# Editing a nanobody against a CBS domain-containing protein

The target is a CBS domain-containing protein from Gammaproteobacteria: MKTLTYVSTKSVNDLTWPTTYDNTNIYSSALSVLTDFQTAGPRVIESNTRADELVQLMKKEHVRMKIVVDTHNHFVGVISLEDLSEDVFIKQVAEGYKRSELMVADLMRPKETLLALSYTSLKNSDIESLLYSQRENTLQHLLVIDEGTKTIRGLISSNDIVRQLRLDVDVAFSSFEHTYHSAILGQKFQSRSLKVA

The starting nanobody, numbered sequentially along its chain: QVQLVESGGGVVQPGRSLRLSCAASGFTLDVYAMGWYRQAPGKQRELVAYIRAVSGITRYADSVKGRFTISRDNSKNTMYLQMNSLKPEDTAVYYCARLDLRRNEVLYWGQGTQVTVSS

This is the structural model for those sequences.
């Protein structure tokens, strides 16, 4: 058995980074902006988690969205920071609930109310076509389904698209609609300073 | 596939009891708010009772409070409505429902079971 030996880091200045991502543009494959759950598992939360505790966890983790699962680890919905806003809690309290009684299951978007893109459709598309299809979508996240296996295959975040395309859009306002306007229409008109938060 | 199947309806005399069952399949029952609705002939479908997801907090229409009890058995994935001291005005088709409380709407309905209270 060979022992491991140390080396000094004092003269090391650089980090290794992933290759090939610096040149993403609107003609790149739509798969380039997919968070593929086959390579990076979904971020999940159980439906029986207290909603007020989830707010704190998501803020601490800097996570804007979680996939909701039941106690059998089956997909049941999604929950975002917008679903956990103070206004939502105030409205529920006004309807007779204590804040501590609200669970993720009460505030989540149940799967029956969600739409997703097909993985096959995404595989055959580019970012331009993706953004055009979502030009009226005011959300920040979109699920992707593998129809062959009937599973949630992944997630597309409009913030990831903004980052990979190097768009000048405030992350807090980077809906698919805003991303389309910046990436596709902004290239033609140049001035979008009036849409700052 | 989500299915809700009601059973336990029938014809009973005033003052008697019935227990309705709603067998759920295709989902885990306590993940969602569940409810019982009823529709008398010529009237709109009305909420009778509901039970919240996870917490199990219950609410009742004023017309049935104290007489009806909603409950669930998660091991059988089944919801119940115990109906005591039945009155002729309780005559209706009773429906099991899975609710979206945030949107105040019903996502799935059962097919209904008839309850008739007559002397």
């Amino acid at each position: 058995m060979k022992t491991l030996t140390y080396v000094s880091t004092k003269s090391v200045n650089d980090l290794t980074w992933p290759t090939t991502y610096d040149n993403t543009n609107i003609y790149s494959s739509a798969l380039s902006v997919l968070t593929d759950f086959q390579t990076a598992g979904p971020r999940v939360i159980e439906s029986n988690t207290r909603a007020d505790e989830l707010v704190q966890l998501m803020k601490k983790e800097h996570v804007r969205m979680k996939i909701v699962v039941d106690t059998h680890n089956h997909f049941v919905g999604v929950i975002s920071l917008e679903d956990l806003s103070e206004d939502v809690f105030i409205k529920q309290v006004a309807e007779g609930y204590k804040r501590s009684e609200l669970m993720v299951a009460d505030l989540m978007r149940p799967k029956e109310t969600l739409l997703a893109l097909s993985y096959t459709s995404l595989k055959n598309s580019d970012i331009e076509s993706l953004l055009y299809s979502q030009r009226e979508n005011t959300l920040q996240h979109l699920l992707v389904i593998d129809e062959g296996t009937k599973t949630i295959r992944g997630l597309i975040s409009s913030n990831d698209i903004v980052r990979q395309l190097r768009l000048d859009v405030d992350v807090a306002f980077s809906s698919f609609e805003h991303t389309y306007h910046s990436a596709i229409l902004g290239q033609k008109f140049q001035s979008r300073s009036l849409k700052v938060a | 596939q989500v299915q809700l199947v009601e059973s336990g309806g029938g014809v009973v005399q005033p003052g008697r009891s019935l227990r309705l069952s709603c067998a759920a399949s295709g989902f885990t029952l306590d993940v969602y708010a569940m409810g019982w609705y009823r529709q008398a002939p010529g009237k709109q479908r009305e909420l009778v009772a509901y039970i919240r997801a996870v917490s199990g907090i219950t609410r009742y229409a004023d017309s049935v409070k104290g007489r009806f009890t909603i409950s669930r058995d998660n091991s059988k994935n089944t919801m119940y409505l115990q109906m005591n001291s039945l009155k002729p005005e309780d005559t209706a088709v009773y429906y099991c429902a899975r609710l979206d409380l945030r949107r105040n709407e019903v996502l799935y309905w059962g097919q209904g079971t008839q309850v008739t209270v007559s002397s």

All structures and outcomes here are computed predictions, and none has been tested at the bench.

## I to L at position 57

In CDR2, the binder's I57 rests against target E101. Predicted binding by the leucine variant trails that of the running best, the starting design. The variant cannot be placed reliably on the target, so no contacts explain why so conservative an edit costs anything.

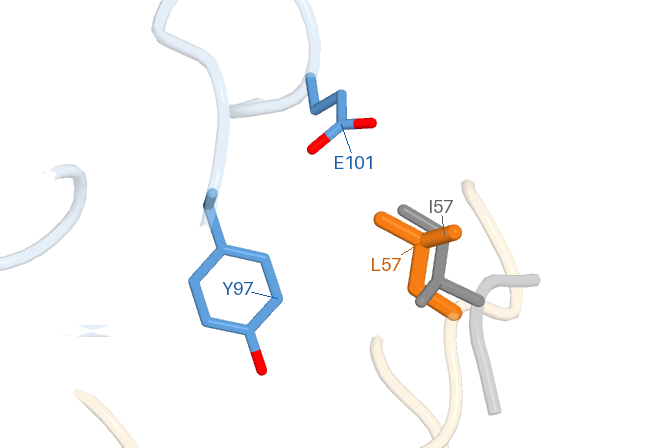
I to L at position 57 beside target Y97 and E101, with the old side chain gray, the new one orange and target residues blue. These views use one predicted model apiece and draw its polar contacts as dashes; the text follows the consensus of the predictions, so the two can differ.

## S to R at position 55

The binder's S55 only grazes target E101. Arginine here appears to impair modelled binding. No dependable complex emerges; a pairing with the glutamate might have seemed plausible, but perhaps the long side chain is hard to accommodate.

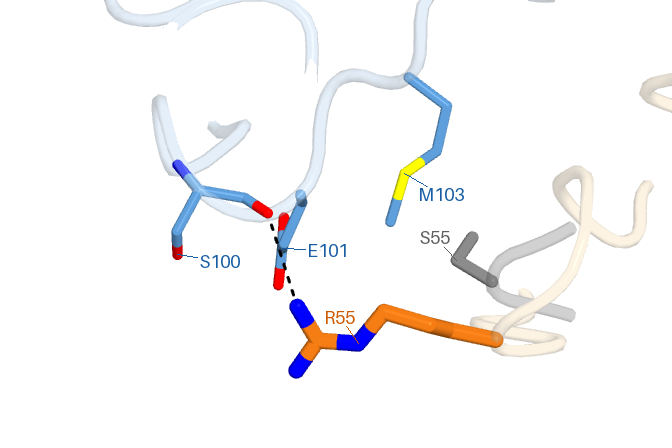
S to R at position 55, with target S100, E101 and M103.

## A to R at position 53

The binder's A53 lies just within reach of target A105 and D106. Predicted affinity following the edit to arginine turns out lower. The binding geometry is again uncertain, so crowding is only a guess, and the alanine stays.

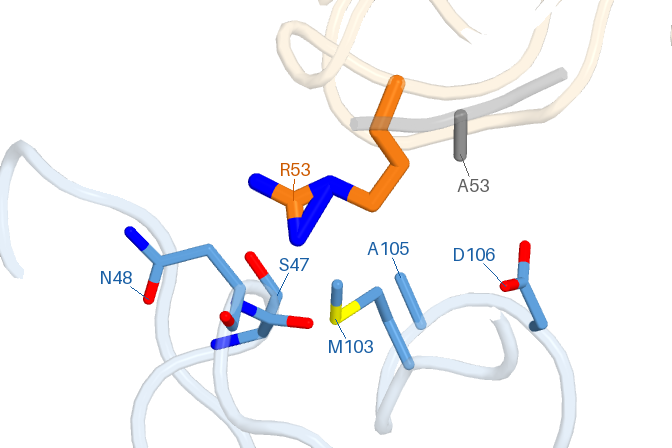
A to R at position 53, with target N48, M103, A105 and D106.

## L to K at position 101

In CDR3, the binder's L101 brushes target Y97. For the lysine variant, computed affinity stays about level with the running best. The lysine makes similarly faint contact with target Q92, while binder T28 loses its hydrogen bond to target D70 and binder Y32 comes off target M108. Position 101 seems peripheral, and the edit is not kept.

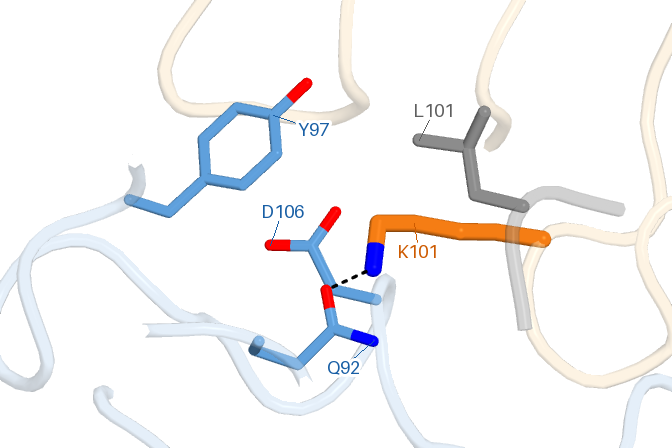
L to K at position 101, with target Q92, Y97 and D106.

## R to A at position 102

The binder's R102 lies against target D83 and L107, forming a salt bridge with the first and a hydrogen bond to the backbone of the second. Built from the running best, the alanine variant is predicted to be much the stronger binder, and it is carried forward.

A102 still packs against target L107, and the neighbouring binder R103 takes over both polar interactions, although binder T28 loses its bond to target D70. Probably R103 serves this site more comfortably, and trimming its neighbour lets it in.

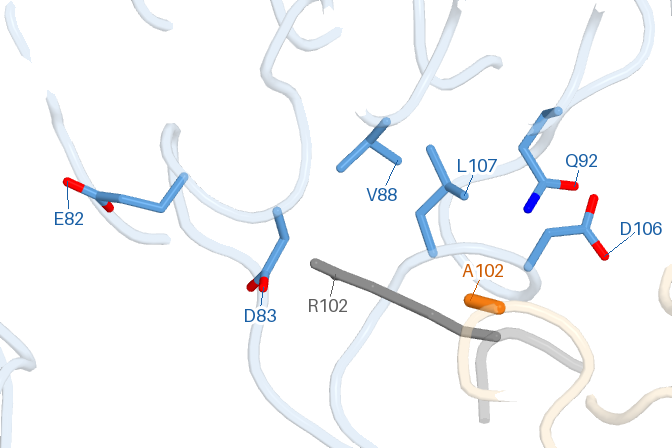
R to A at position 102, with target residues including D83, Q92, D106 and L107.

## V to L at position 31 and R to W at position 103

In CDR1, binder V31 sits against target V76. Binder R103 pairs with target D83, hydrogen bonds to the target backbone at L107 and M108, and lies along target R109 despite their like charges. With leucine and tryptophan in place, the target is predicted to be engaged far worse than by the running best.

There is no trustworthy complex to inspect. Tryptophan cannot make the salt bridge, which makes it a suspect, but the two edits cannot be separated. Both are dropped.

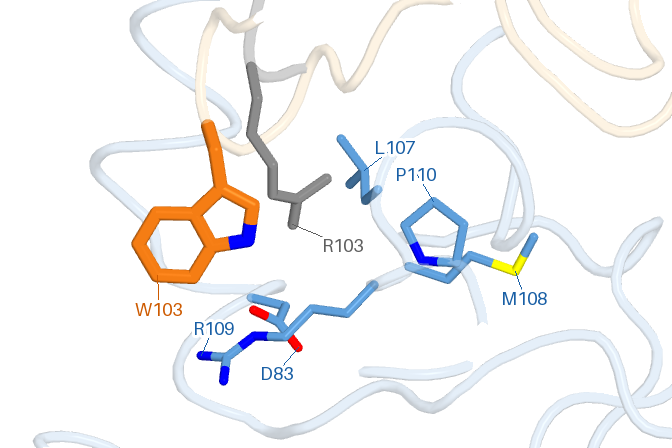
R to W at position 103, with target D83, L107, M108, R109 and P110.

## D to E at position 30

The binder's D30 makes no lasting contact with the target. Modelled binding by the glutamate variant resembles that of the running best. E30 finds no partner either, which probably explains the indifference, and D30 stays.

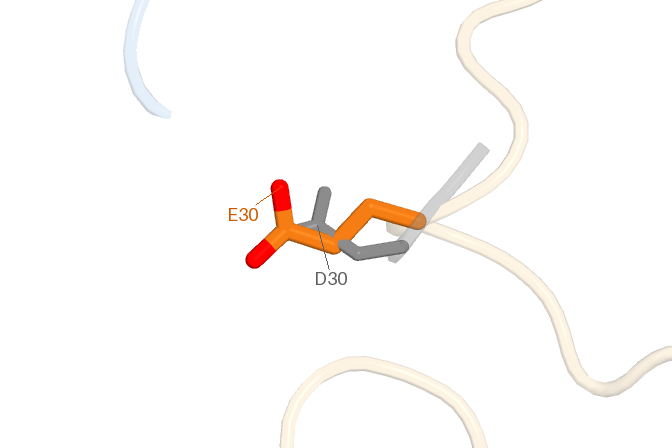
D to E at position 30, with no target residue near enough to draw.

## R to K at position 52

In CDR2, binder R52 hydrogen bonds to target Q92 and Y97, packs against Y97 and D106, and forms a salt bridge with D106. Lysine appears to impair predicted binding. Only the packing against target Y97 survives, so charge alone seems insufficient: arginine's flat guanidinium can reach several partners at once. R52 is retained.

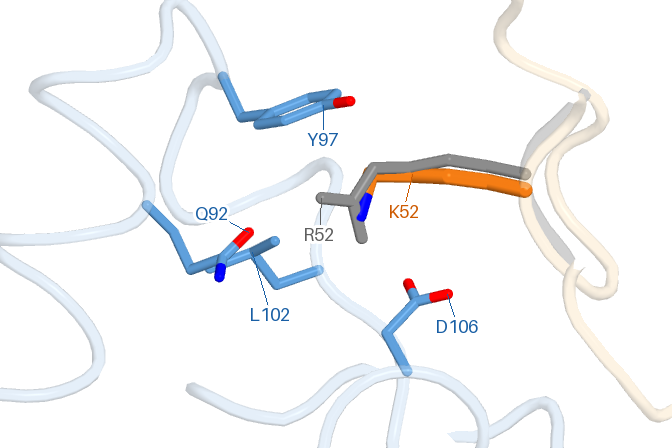
R to K at position 52, with target Q92, Y97, L102 and D106.

## A to P at position 53

Binder A53 still only skims target A105 and D106. Computed affinity following the edit to proline turns out much higher, making this the running best.

The ring packs against both target residues. Elsewhere, binder Y108 gains a hydrogen bond to target E112, while binder R59 loses one to the backbone of target G96. Proline probably fills a small space that arginine could not fit, and may also stiffen CDR2 in a useful shape.

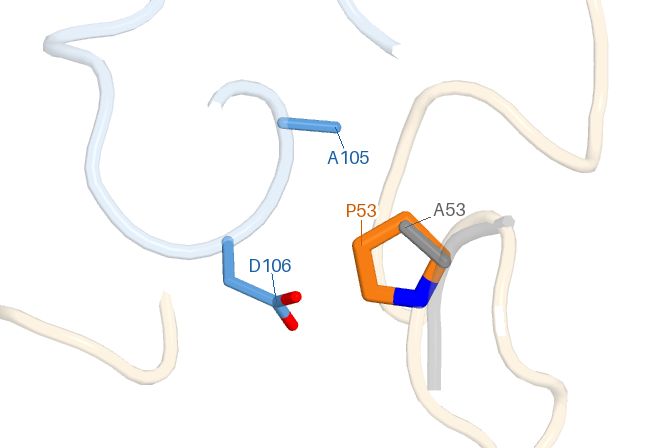
A to P at position 53, with target A105 and D106.

## D to E at position 30 and S to T at position 55

Binder D30 remains without a steady partner, and binder S55 is in marginal contact with target E101. For the double variant, predicted affinity stays roughly level. E30 again contacts nothing consistently; T55 settles against target M103, but binder Y108 loses its hydrogen bond to target E112. These changes may offset each other, and neither edit is kept.

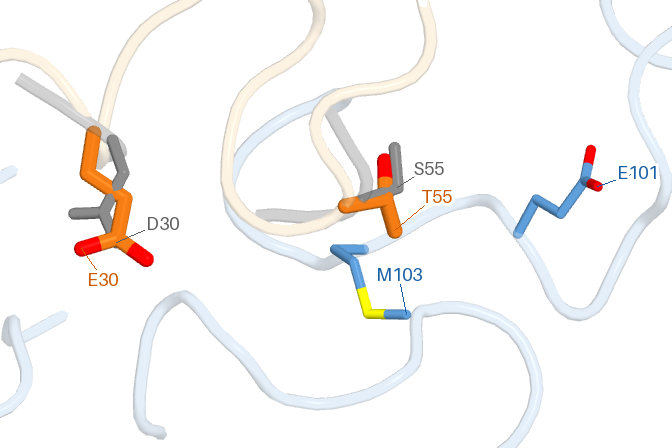
S to T at position 55 and D to E at position 30, with target E101 and M103.

## Y to W at position 32 and S to T at position 55

In CDR1, binder Y32 leans on target M108, while binder S55 still hardly reaches target E101. The variant carrying tryptophan and threonine is modelled as the stronger binder and becomes the running best.

W32 spreads across target V76, M108 and P110, and T55 again meets target M103, although binder L107 comes away from target T113. A broad indole plausibly suits this hydrophobic patch, but tryptophan is not tried alone, so the gain belongs to the pair.

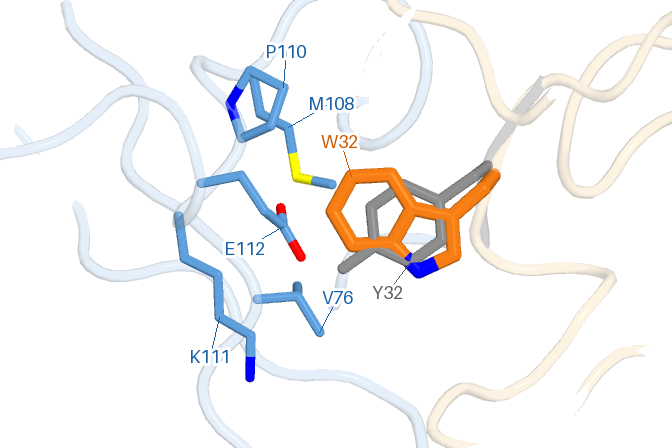
Y to W at position 32, with target V76, M108, P110, K111 and E112.

## R to S at position 52

Binder R52 now holds target Q92 by a hydrogen bond, Y97 by packing and D106 by a salt bridge. With serine in place, the target is expected to be engaged worse than by the running best.

Serine scarcely reaches target Y97 and D106. Packing is also lost between binder V31 and target V76, and between binder R59 and target Y97, suggesting that the arginine steadies the wider interface. It stays.

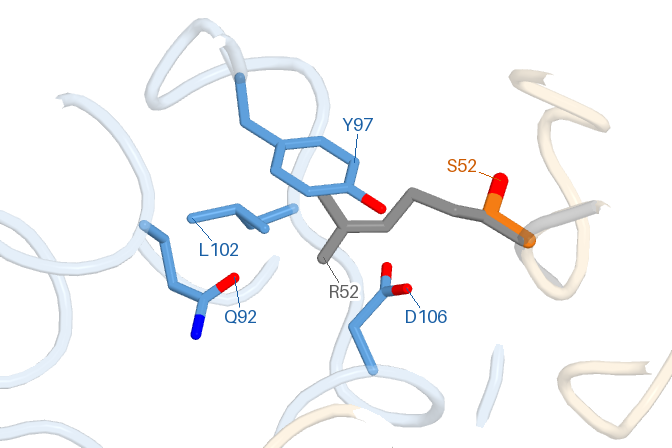
R to S at position 52, with target Q92, Y97, L102 and D106.

## R to Y at position 52

The same arginine, engaging target Q92, Y97 and D106, becomes tyrosine. Predicted binding by this variant trails the running best by a wide margin.

The ring packs against target Y97 and D106 without the hydrogen bond or salt bridge, and binder P53 loses its packing against target A105. All three replacements forfeit arginine's polar contacts; tyrosine's rigid bulk may disturb its neighbour as well.

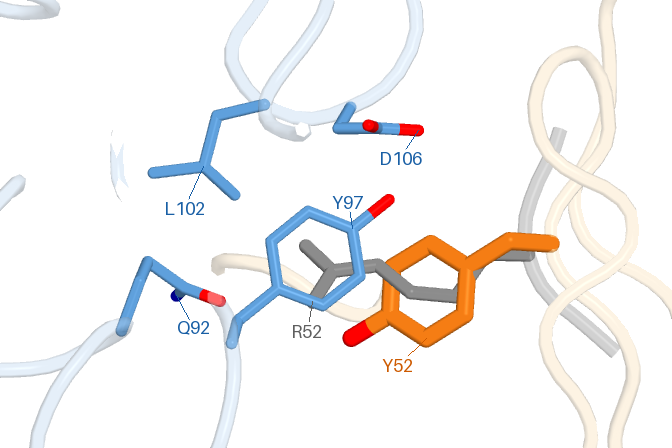
R to Y at position 52, with target Q92, Y97, L102 and D106.

## P to N at position 53

Binder P53 nestles against target A105 and D106. Asparagine appears to impair computed binding severely. It keeps contact with target A105 and even hydrogen bonds to D106, but that presumably cannot repay the loss of proline's fit and backbone restraint.

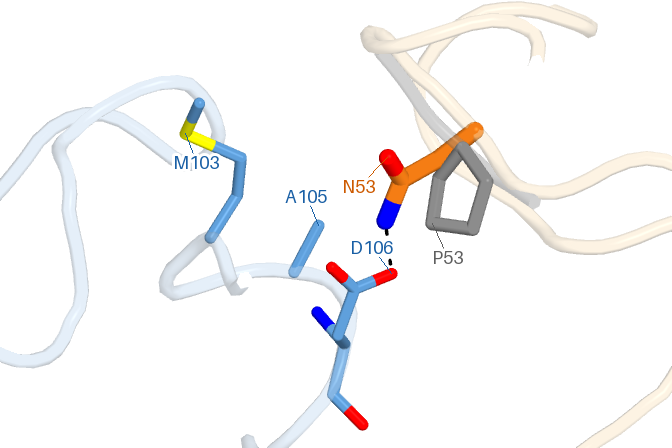
P to N at position 53, with target A105 and D106.

## P to S at position 53 and D to N at position 100

The running best still has P53 against target A105 and D106, and its CDR3 residue D100 against target P110. Predicted affinity following both edits turns out far lower.

N100 keeps its packing, while S53 trades packing for a hydrogen bond to target D106. Binder Y50 gains packing against target Y97, and binder Y108 loses its hydrogen bond to target E112. The result echoes asparagine at 53, though a cost at position 100 cannot be excluded.

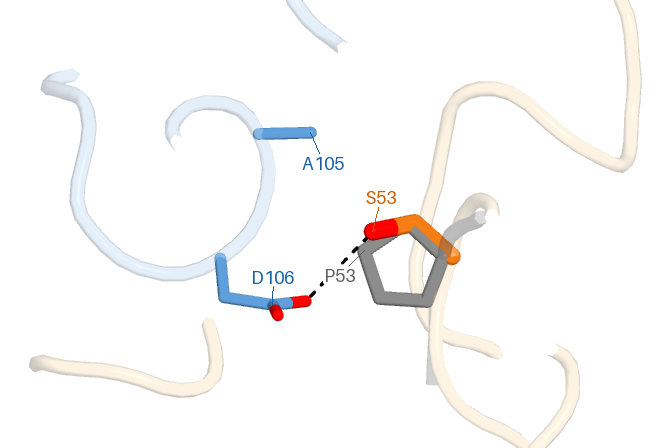
P to S at position 53, with target A105 and D106.

## The final design and what the target wants

The overall best carries R to A at position 102, A to P at position 53, Y to W at position 32 and S to T at position 55. Its interface is modelled confidently, and it is predicted to bind far better than the start.

Final sequence: QVQLVESGGGVVQPGRSLRLSCAASGFTLDVWAMGWYRQAPGKQRELVAYIRPVTGITRYADSVKGRFTISRDNSKNTMYLQMNSLKPEDTAVYYCARLDLARNEVLYWGQGTQVTVSS

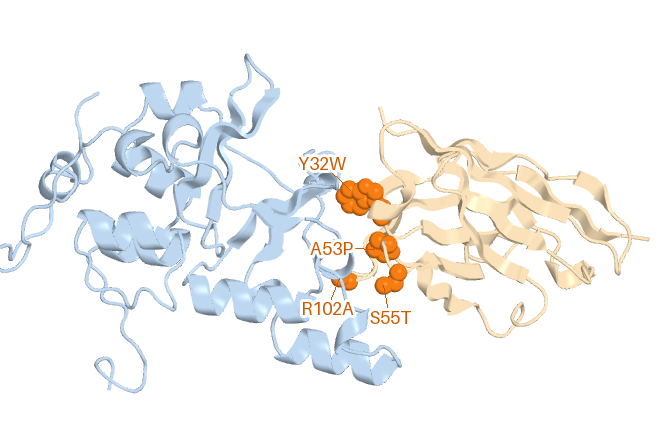
The whole final complex, with the target pale blue, the binder pale orange and side chains that differ from the start as orange spheres.

The predictions favor two binder arginines, R52 facing target D106 and Q92, and R103 facing target D83 and nearby backbone. Each does best with a compact neighbour: proline at 53 and alanine at 102. They also favor, as a pair, tryptophan at 32 over the target's V76, M108 and P110 patch and threonine at 55 against target M103. Binder positions 30 and 101 seem indifferent to the edits tried.

They argue against lysine, serine or tyrosine at 52, polar or long side chains at 53, arginine at 55, leucine at 57, and leucine at 31 combined with tryptophan at 103. On this surface, well-placed arginines and close packing are predicted to matter more than simply adding charge or hydrogen bonds.